Engineer: The target is H5P30_00490, a bacterial UPF0251 protein, or possibly one domain of it. The binder is a nanobody.

Target sequence: MRPSKCRFVEFHPEVRLFKPQGIPAAGLSTIELQADELEALRLVDHEGLHHSQAGQRMGVSRATLGRILERARAKVADALLHGHALAIQRK

Starting nanobody: QVQLQESGGGLVEAGGSLRLSCLGSGLTSNFSIDGWFRQAPGKEREFVASILRNGRSTNYADSVKGRFTISRDNAKNTVYLQMSSLKPEDTAVYYCAGSENPYNRVWGQGTQVTVSS

Predicted starting complex, target first:
């Protein structure tokens, strides 16, 4: 089963790469933030929705939303702490 | 001081497999070995694969997706690259890298992988 097929994503960012200043991206490991992961961060951490509300907006259960969000937060934290390039999934 | 040492390279026939290891020594609590890169003769170093410190998420260059698998064993301060279905185009020196902050990246000395046709 391909989980992304069942997840609605409303936000499509223009900026697709975040990285440490002054270091070329070619020298950095890249962490890919999936579209559903960014959407979960947007709905919960930016918009302030409860997990059940965010899950409903994305077409997933509250439990599934929680797992997506946990993965998203781990990726962002790892990138910030260790200086990885954070690439937003294009598709 | 932090040092990274790659091992496991060698000569292999096309279609074969190799497992690379990156052993870290002198690691601080904030240091993370985060990925593999490679450099073929006459080309720039390119990203191959990355892995989060917690090991739960990985990313791969398109050219190796489905053939290479990165993994880690934090208890052994080691990151691995399992390479399968090797092609002559995978011939390169393979480097692992890590950092505790992006301005002080540490690179290994590299291990040669040569894939014969």
């Amino acid at each position: 089963m391909r989980p992304s097929k069942c997840r609605f994503v409303e936000f499509h960012p223009e900026v697709r790469l975040f990285k440490p200043q002054g270091i070329p991206a070619a020298g950095l490991s890249t962490i890919e933030l999936q579209a559903d992961e960014l959407e979960a961060l947007r709905l919960v951490d930016h918009e302030g929705l409860h997990h059940s509300q965010a899950g409903q907006r994305m077409g997933v259960s509250r439990a599934t939303l929680g797992r997506i969000l946990e993965r998203a937060r781990a990726k962002v934290a790892d990138a910030l702490l260790h200086g990885h390039a954070l690439a937003i999934q294009r598709k | 001081q932090v040092q990274l040492q790659e091992s496991g390279g060698g000569l292999v026939e096309a279609g074969g497999s190799l497992r690379l290891s990156c052993l870290g020594s002198g690691l601080t609590s904030n240091f993370s070995i985060d990925g593999w890169f490679r450099q073929a003769p006459g080309k720039e170093r390119e990203f191959v694969a990355s892995i989060l410190r917690n090991g739960r998420s990985t990313n791969y260059a398109d050219s190796v997706k489905g053939r290479f698998t990165i993994s880690r064993d934090n208890a052994k301060n080691t990151v691995y690259l399992q390479m399968s279905s090797l092609k002559p185009e995978d011939t390169a020196v393979y480097y692992c890298a890590g950092s505790e902050n992006p301005y002080n990246r540490v690179w290994g000395q590299g291990t040669q992988v040569t894939v014969s046709s």

Where does it sit?

Analyst: Against a strand and the neighboring helices and loops. All structures and binding changes here are computed, not measured. Numbering runs sequentially along each chain, with no antibody scheme. Swapped residues are always the binder's, and their partners the target's.

Engineer: The first candidate is Arg53Thr+Tyr103Leu. Arg53's backbone hydrogen-bonds to Asp78, while Tyr103 bonds to Gln21's backbone and rests on Ile23. Does it hold on as well as the start?

Analyst: Yes, about as well, by prediction. Thr53 adds a bond to Asp78, and Leu103 keeps only the Ile23 contact. Gain and loss may cancel, and the start remains the best design so far.

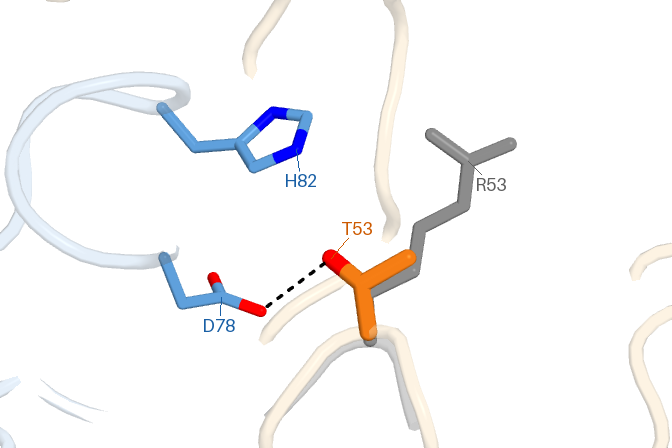
Arg53Thr near target Asp78 and His82, with the old side chain gray, the new one orange and target residues blue. Here and below, any dashes link polar atoms that lie close in one sampled model; only those that persist from model to model count as bonds in the text.

Engineer: Asp34 hydrogen-bonds to Ser29 and touches His84, and Asn59 bonds to Thr30's backbone. What does Asp34Glu+Asn59Pro do to affinity?

Analyst: It lowers predicted affinity sharply, leaving no reliable placement. Glutamate may overreach, and proline cannot donate a hydrogen bond.

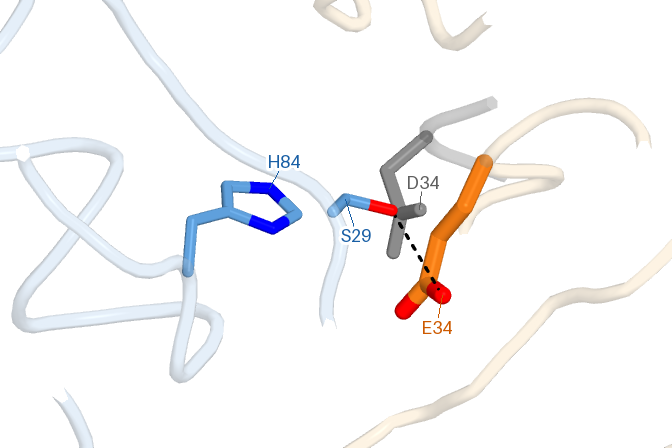
Asp34Glu beside target Ser29 and His84.

Engineer: How would Asn59Gln+Glu100Trp change engagement? Asn59 has that Thr30 bond, and Glu100 grazes Leu81 and His82.

Analyst: It greatly weakens modelled engagement, and the position is uncertain. Both side chains grow, so crowding is plausible.

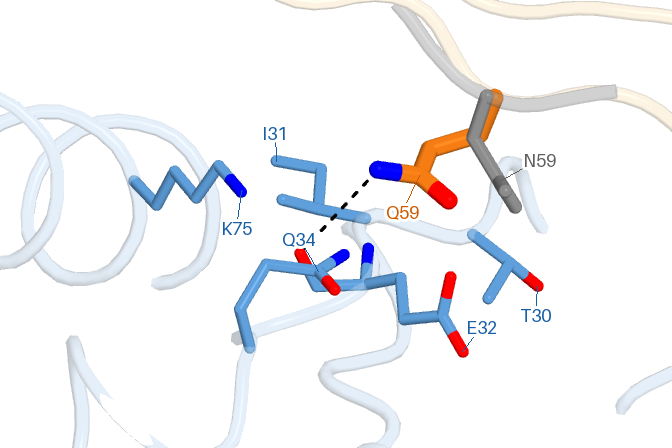
Asn59Gln near target Thr30, Ile31 and Glu32.

Engineer: Ser32 rests on His82, and Leu52 on Ile31, Ala74, Lys75 and Asp78. Is Ser32Leu+Leu52Lys bad news?

Analyst: Yes, predicted binding suffers badly, with no trustworthy arrangement. Lysine may bring charge into a partly greasy patch, or leucine may crowd His82.

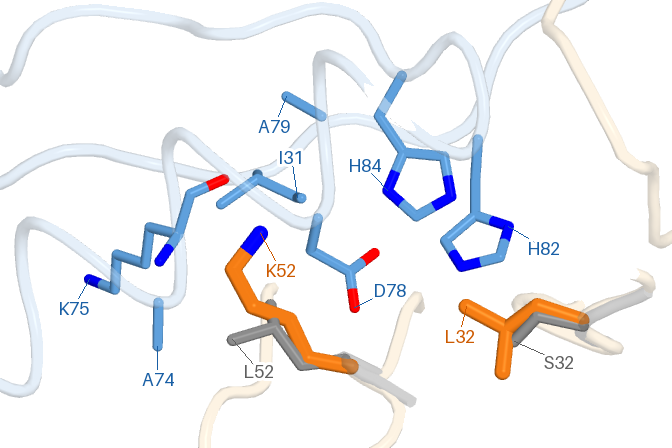
Leu52Lys+Ser32Leu laid onto the earlier design's pose, near target Ile31, Ala74 and His82.

Engineer: Arg56 forms a salt bridge with Glu70, and Arg105 bonds to Gly27's backbone. Does Arg56Gly+Arg105Tyr hold on as well?

Analyst: No, it is predicted to hold far less well and finds no clear position. Losing either arginine's polar contact could explain that.

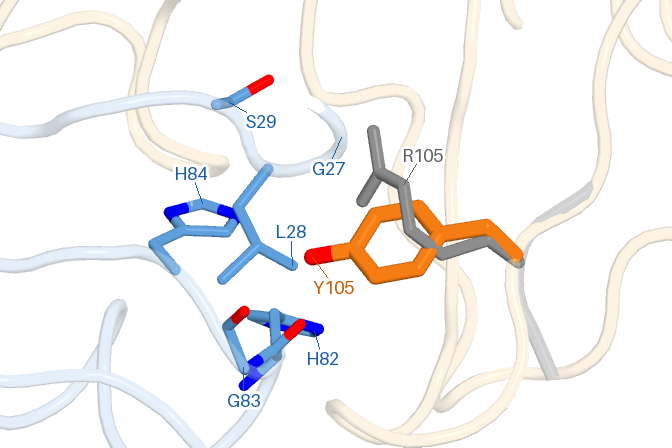
Arg105Tyr laid onto the earlier design's pose, near target Gly27, Leu28 and Ser29.

Engineer: What does Asp34Leu+Arg53Asp do to affinity? The originals contact Ser29 and His84, and Asp78, respectively.

Analyst: Computed affinity falls steeply, without a dependable fit. Leucine's side chain cannot hydrogen-bond, and the new aspartate may repel Asp78.

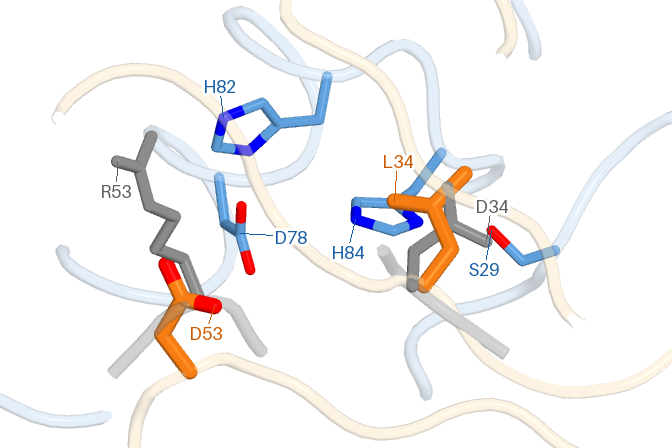
Asp34Leu+Arg53Asp near target Ser29, Asp78, His82 and His84.

Engineer: Ser57 brushes Lys75, Asn59 bonds to Thr30, and Ser99 to His82's backbone. How would Ser57Leu+Asn59Gly+Ser99Leu change engagement?

Analyst: Predicted engagement weakens greatly, and the placement is unresolved. Three polar side chains go at once, so the cause is unclear.

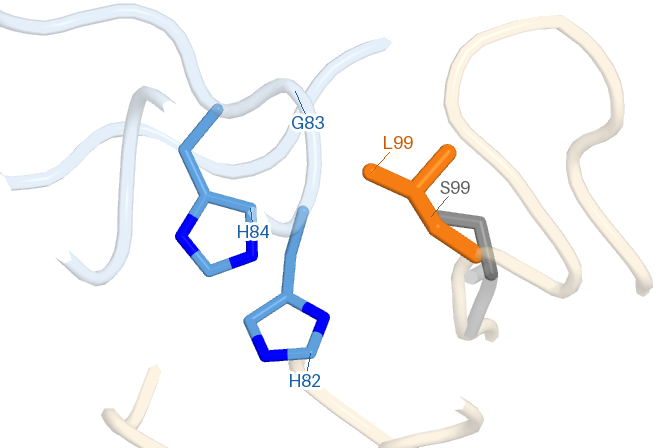
Ser99Leu laid onto the earlier design's pose, near target His82, Gly83 and His84.

Engineer: Ser50 bonds to Thr30's backbone, and Leu52 lies between Ile31 and the helix. Is Ser50Ala+Leu52Ile bad news?

Analyst: No, good news: predicted binding rises. Ala50 only skims Ser29, Thr30 and Ile31, while Ile52 contacts Ile31, Ala74 and Asp78. Isoleucine's branching may suit that patch, though neither swap is isolated. Both carry forward in the best design so far.

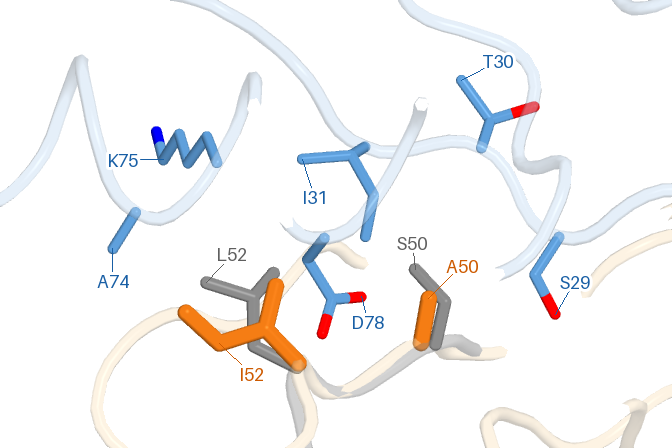
Leu52Ile+Ser50Ala near target Thr30, Ile31, Ala74 and Asp78.

Engineer: Gly35 grazes Ser29, Ala50 skims the strand, and Asn101 brushes His82. Does Gly35Ala+Ala50Ser+Asn101Gln hold on as well?

Analyst: No, far less well in the prediction, with no settled position. Serine at 50 is accommodated in the start, so added bulk at 35 or 101 seems likelier trouble.

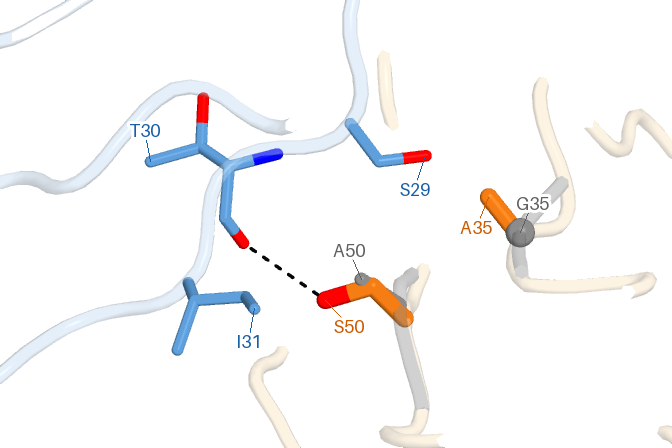
Ala50Ser+Gly35Ala near target Ser29, Thr30 and Ile31.

Engineer: Ser99 bonds to His82, Asn101 brushes it, and Pro102 rests on Pro20 and Gly83. What does Ser99Lys+Asn101Gly+Pro102Trp do to affinity?

Analyst: It raises predicted affinity. Lys99 lies along His82 and Gly83, bonding to Gly83's backbone, and Gly101 makes only light contact. Trp102 keeps proline's partners and bonds to Leu80's backbone, so its broad ring and hydrogen-bond donor may both help. Binder Arg105 gains a bond to target Ser29, though binder Trp107 leaves Gly27. All three swaps carry forward.

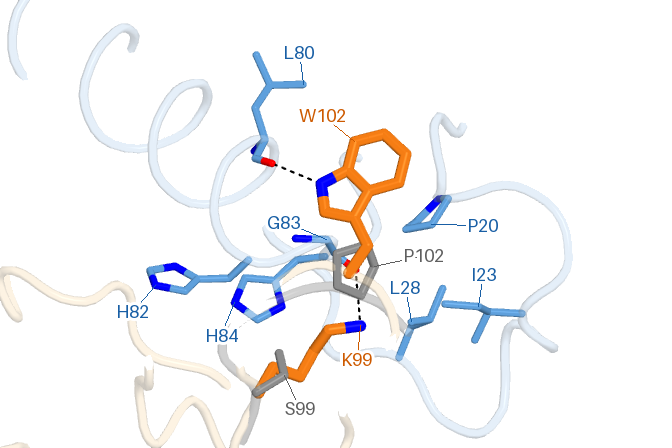
Pro102Trp+Ser99Lys near target Pro20, Leu80, His82 and Gly83.

Engineer: Ser32 touches His82, and Ile52 touches Ile31, Ala74 and Asp78. How would Ser32Asn+Ile52Met change engagement?

Analyst: It weakens predicted engagement. Asn32 still meets His82, but Met52 trades Ile31 for Lys75, and binder Arg53 loses its Asp78 bond. Position 52 may need to span strand and helix.

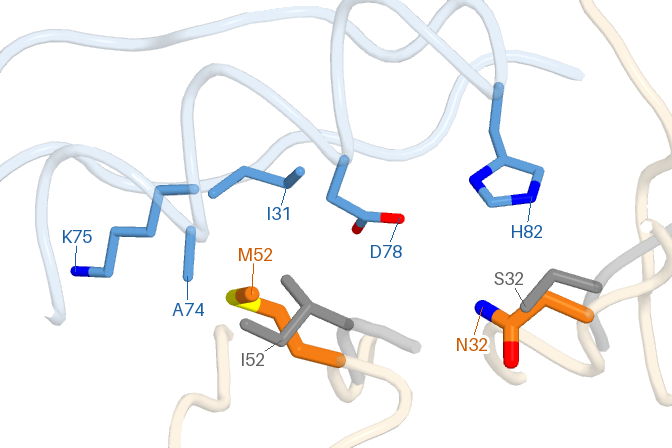
Ile52Met+Ser32Asn near target Ile31, Lys75, Asp78 and His82.

Engineer: The binder's Ser29 has no steady partner, Ala50 skims the strand, and Asn59 bonds to Thr30. Is Ser29Pro+Ala50Ser+Asn59Ser bad news?

Analyst: No, the prediction is neutral. Pro29 stays uninvolved, Ser50 regains Thr30, and Ser59 touches Ile31 and bonds to Glu32's backbone. Binder Lys65 forms a salt bridge with Glu32, but looser packing by binder Lys99 may offset these gains. Nothing carries forward.

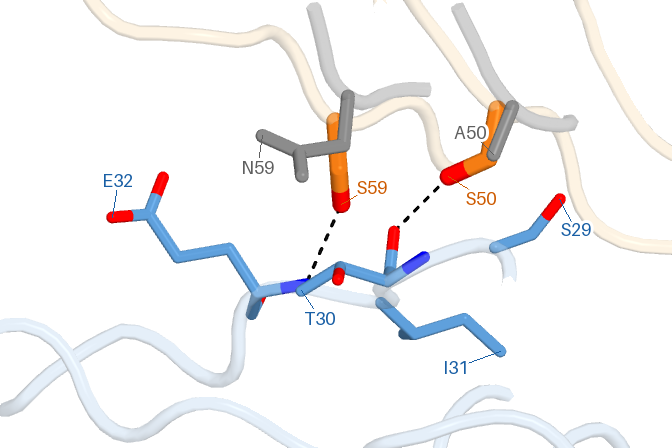
Asn59Ser+Ala50Ser along target Ser29, Thr30, Ile31 and Glu32.

Engineer: Asn54 grazes Ala74, and Arg105 bonds to Gly27 and Ser29. Does Asn54Asp+Arg105Gln hold on as well?

Analyst: No, its modelled hold is far weaker. Asp54 still grazes Ala74, but Gln105 loses both bonds, and binder Lys99's packing loosens. Glutamine may be too short, or aspartate unwelcome near an acid-bearing helix.

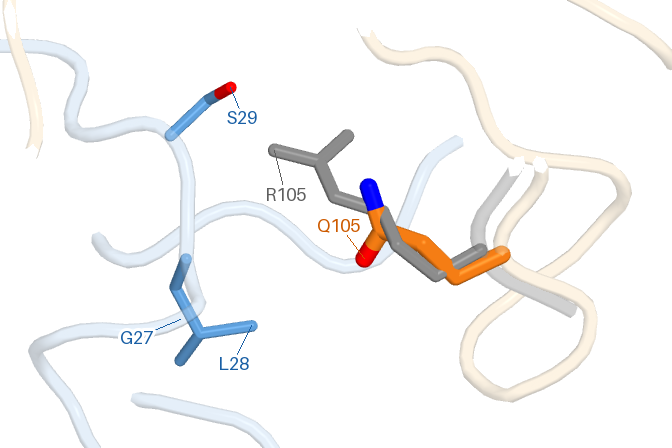
Arg105Gln near target Gly27, Leu28 and Ser29.

Engineer: Ile52 spans strand and helix, and Tyr103 contacts Gln21 and Ile23. What does Ile52Val+Tyr103Lys do to affinity?

Analyst: Predicted affinity drops heavily, with no credible placement. Valine may underfill the patch, and lysine may suit greasy Ile23 poorly.

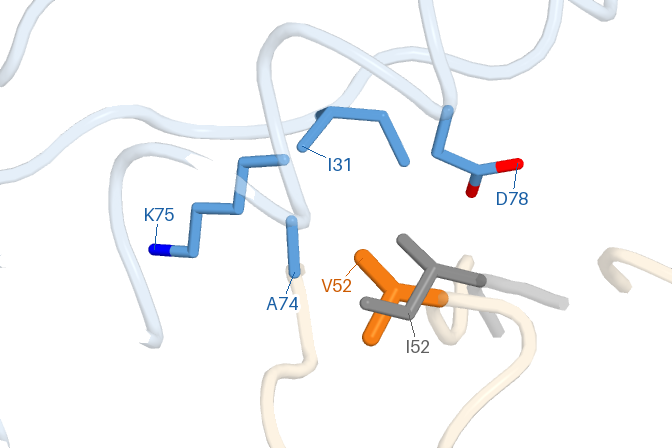
Ile52Val near target Ile31, Ala74, Lys75 and Asp78.

Engineer: Ser32 rests on His82, and Asn59 bonds to Thr30. How would Ser32Gly+Asn59Ser change engagement?

Analyst: It strengthens predicted engagement. Ser59 again reaches Ile31 and Glu32. Gly32 has no steady contact, but binder Arg53 now touches and bonds to His82, perhaps using the freed space. Binder Tyr103 loses its Gln21 bond. Asn59Ser also appears in a neutral candidate, so context seems to matter. Both swaps carry forward.

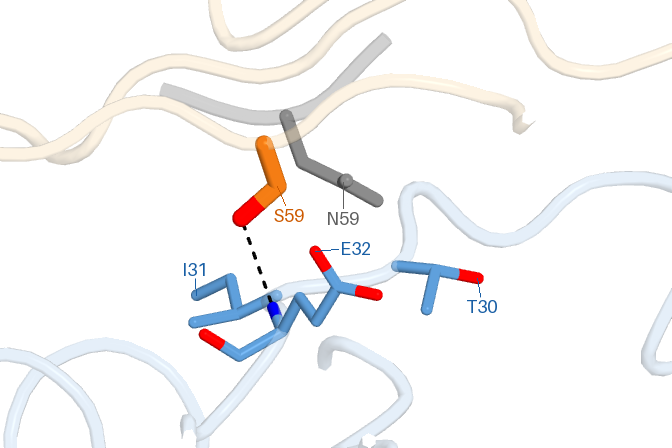
Asn59Ser beside target Thr30, Ile31 and Glu32.

Engineer: Asp34 contacts Ser29 and His84, and Arg56 pairs with Glu70. Is Asp34Ile+Arg56Tyr bad news?

Analyst: Yes, computed binding suffers greatly, and the arrangement is uncertain. Giving up the hydrogen bond, the salt bridge or both probably explains it.

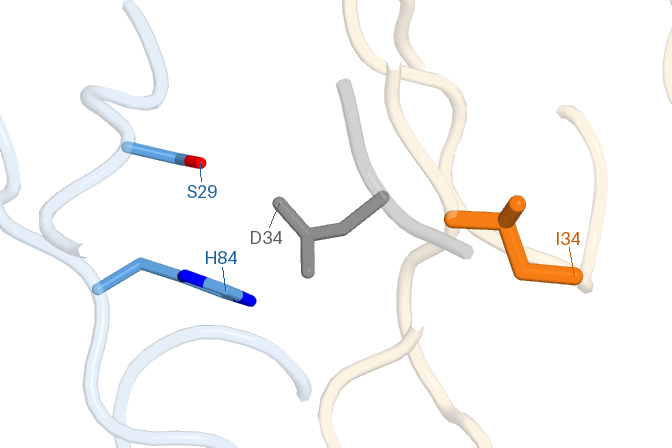
Asp34Ile beside target Ser29 and His84.

Engineer: Arg53 engages Asp78 and His82, and Arg105 engages Gly27 and Ser29. Does Arg53Tyr+Arg105Tyr hold on as well?

Analyst: No, it is expected to hold far less well, with no convincing fit. Rigid rings probably cannot reproduce arginine's flexible hydrogen bonding.

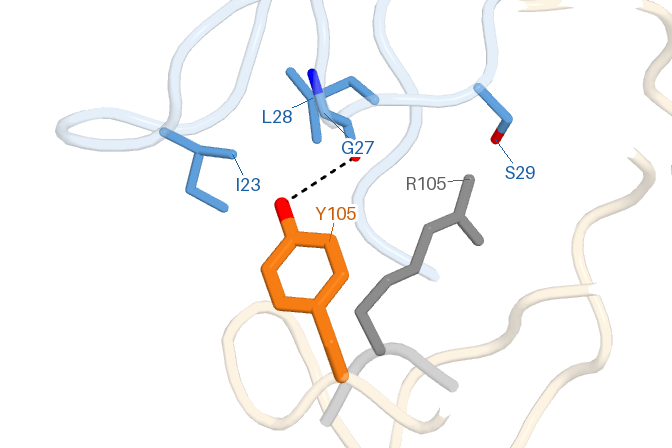
Arg105Tyr near target Ile23, Gly27, Leu28 and Ser29.

Engineer: Which design is best overall?

Analyst: The one with Ser32Gly+Ser50Ala+Leu52Ile+Asn59Ser+Ser99Lys+Asn101Gly+Pro102Trp. It is predicted to bind far better than the start, with moderate confidence in its interface.

Final sequence: QVQLQESGGGLVEAGGSLRLSCLGSGLTSNFGIDGWFRQAPGKEREFVAAIIRNGRSTSYADSVKGRFTISRDNAKNTVYLQMSSLKPEDTAVYYCAGKEGWYNRVWGQGTQVTVSS

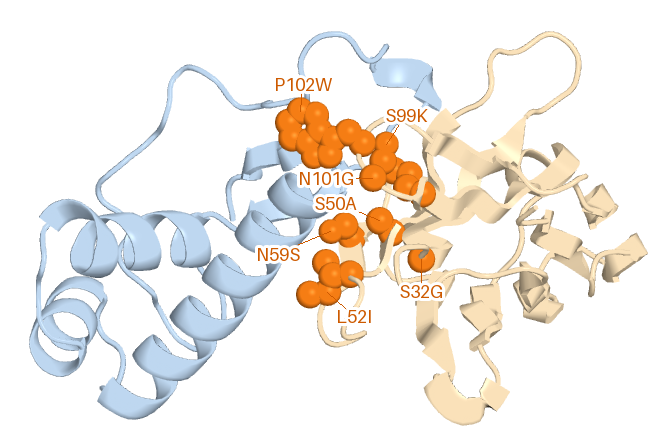
The final complex, with the target pale blue, the binder pale orange and changed side chains as orange spheres.

Engineer: So what does this target want?

Analyst: The predictions favor a branched hydrophobe, Ile52, between target Ile31 and Ala74, and a large aromatic, Trp102, against Pro20 and Gly83, with Lys99 alongside. Binder Phe37 and Phe47 cover the target from Gly27 to Thr30, and Tyr103 supplies a nonpolar surface for Ile23. Small residues are favored at binder positions 32, 50, 59 and 101.

They also favor keeping the binder's polar contacts: Asp34 and Arg105 with target Ser29, Arg56 with Glu70, and Arg53 with Asp78 and His82. Every candidate replacing Asp34, Arg56 or Arg105 is predicted to bind far worse. Those swaps look best avoided, as do bulk at 32 and lysine, methionine or valine at 52. Because swaps always come in groups, each single-position preference remains an inference.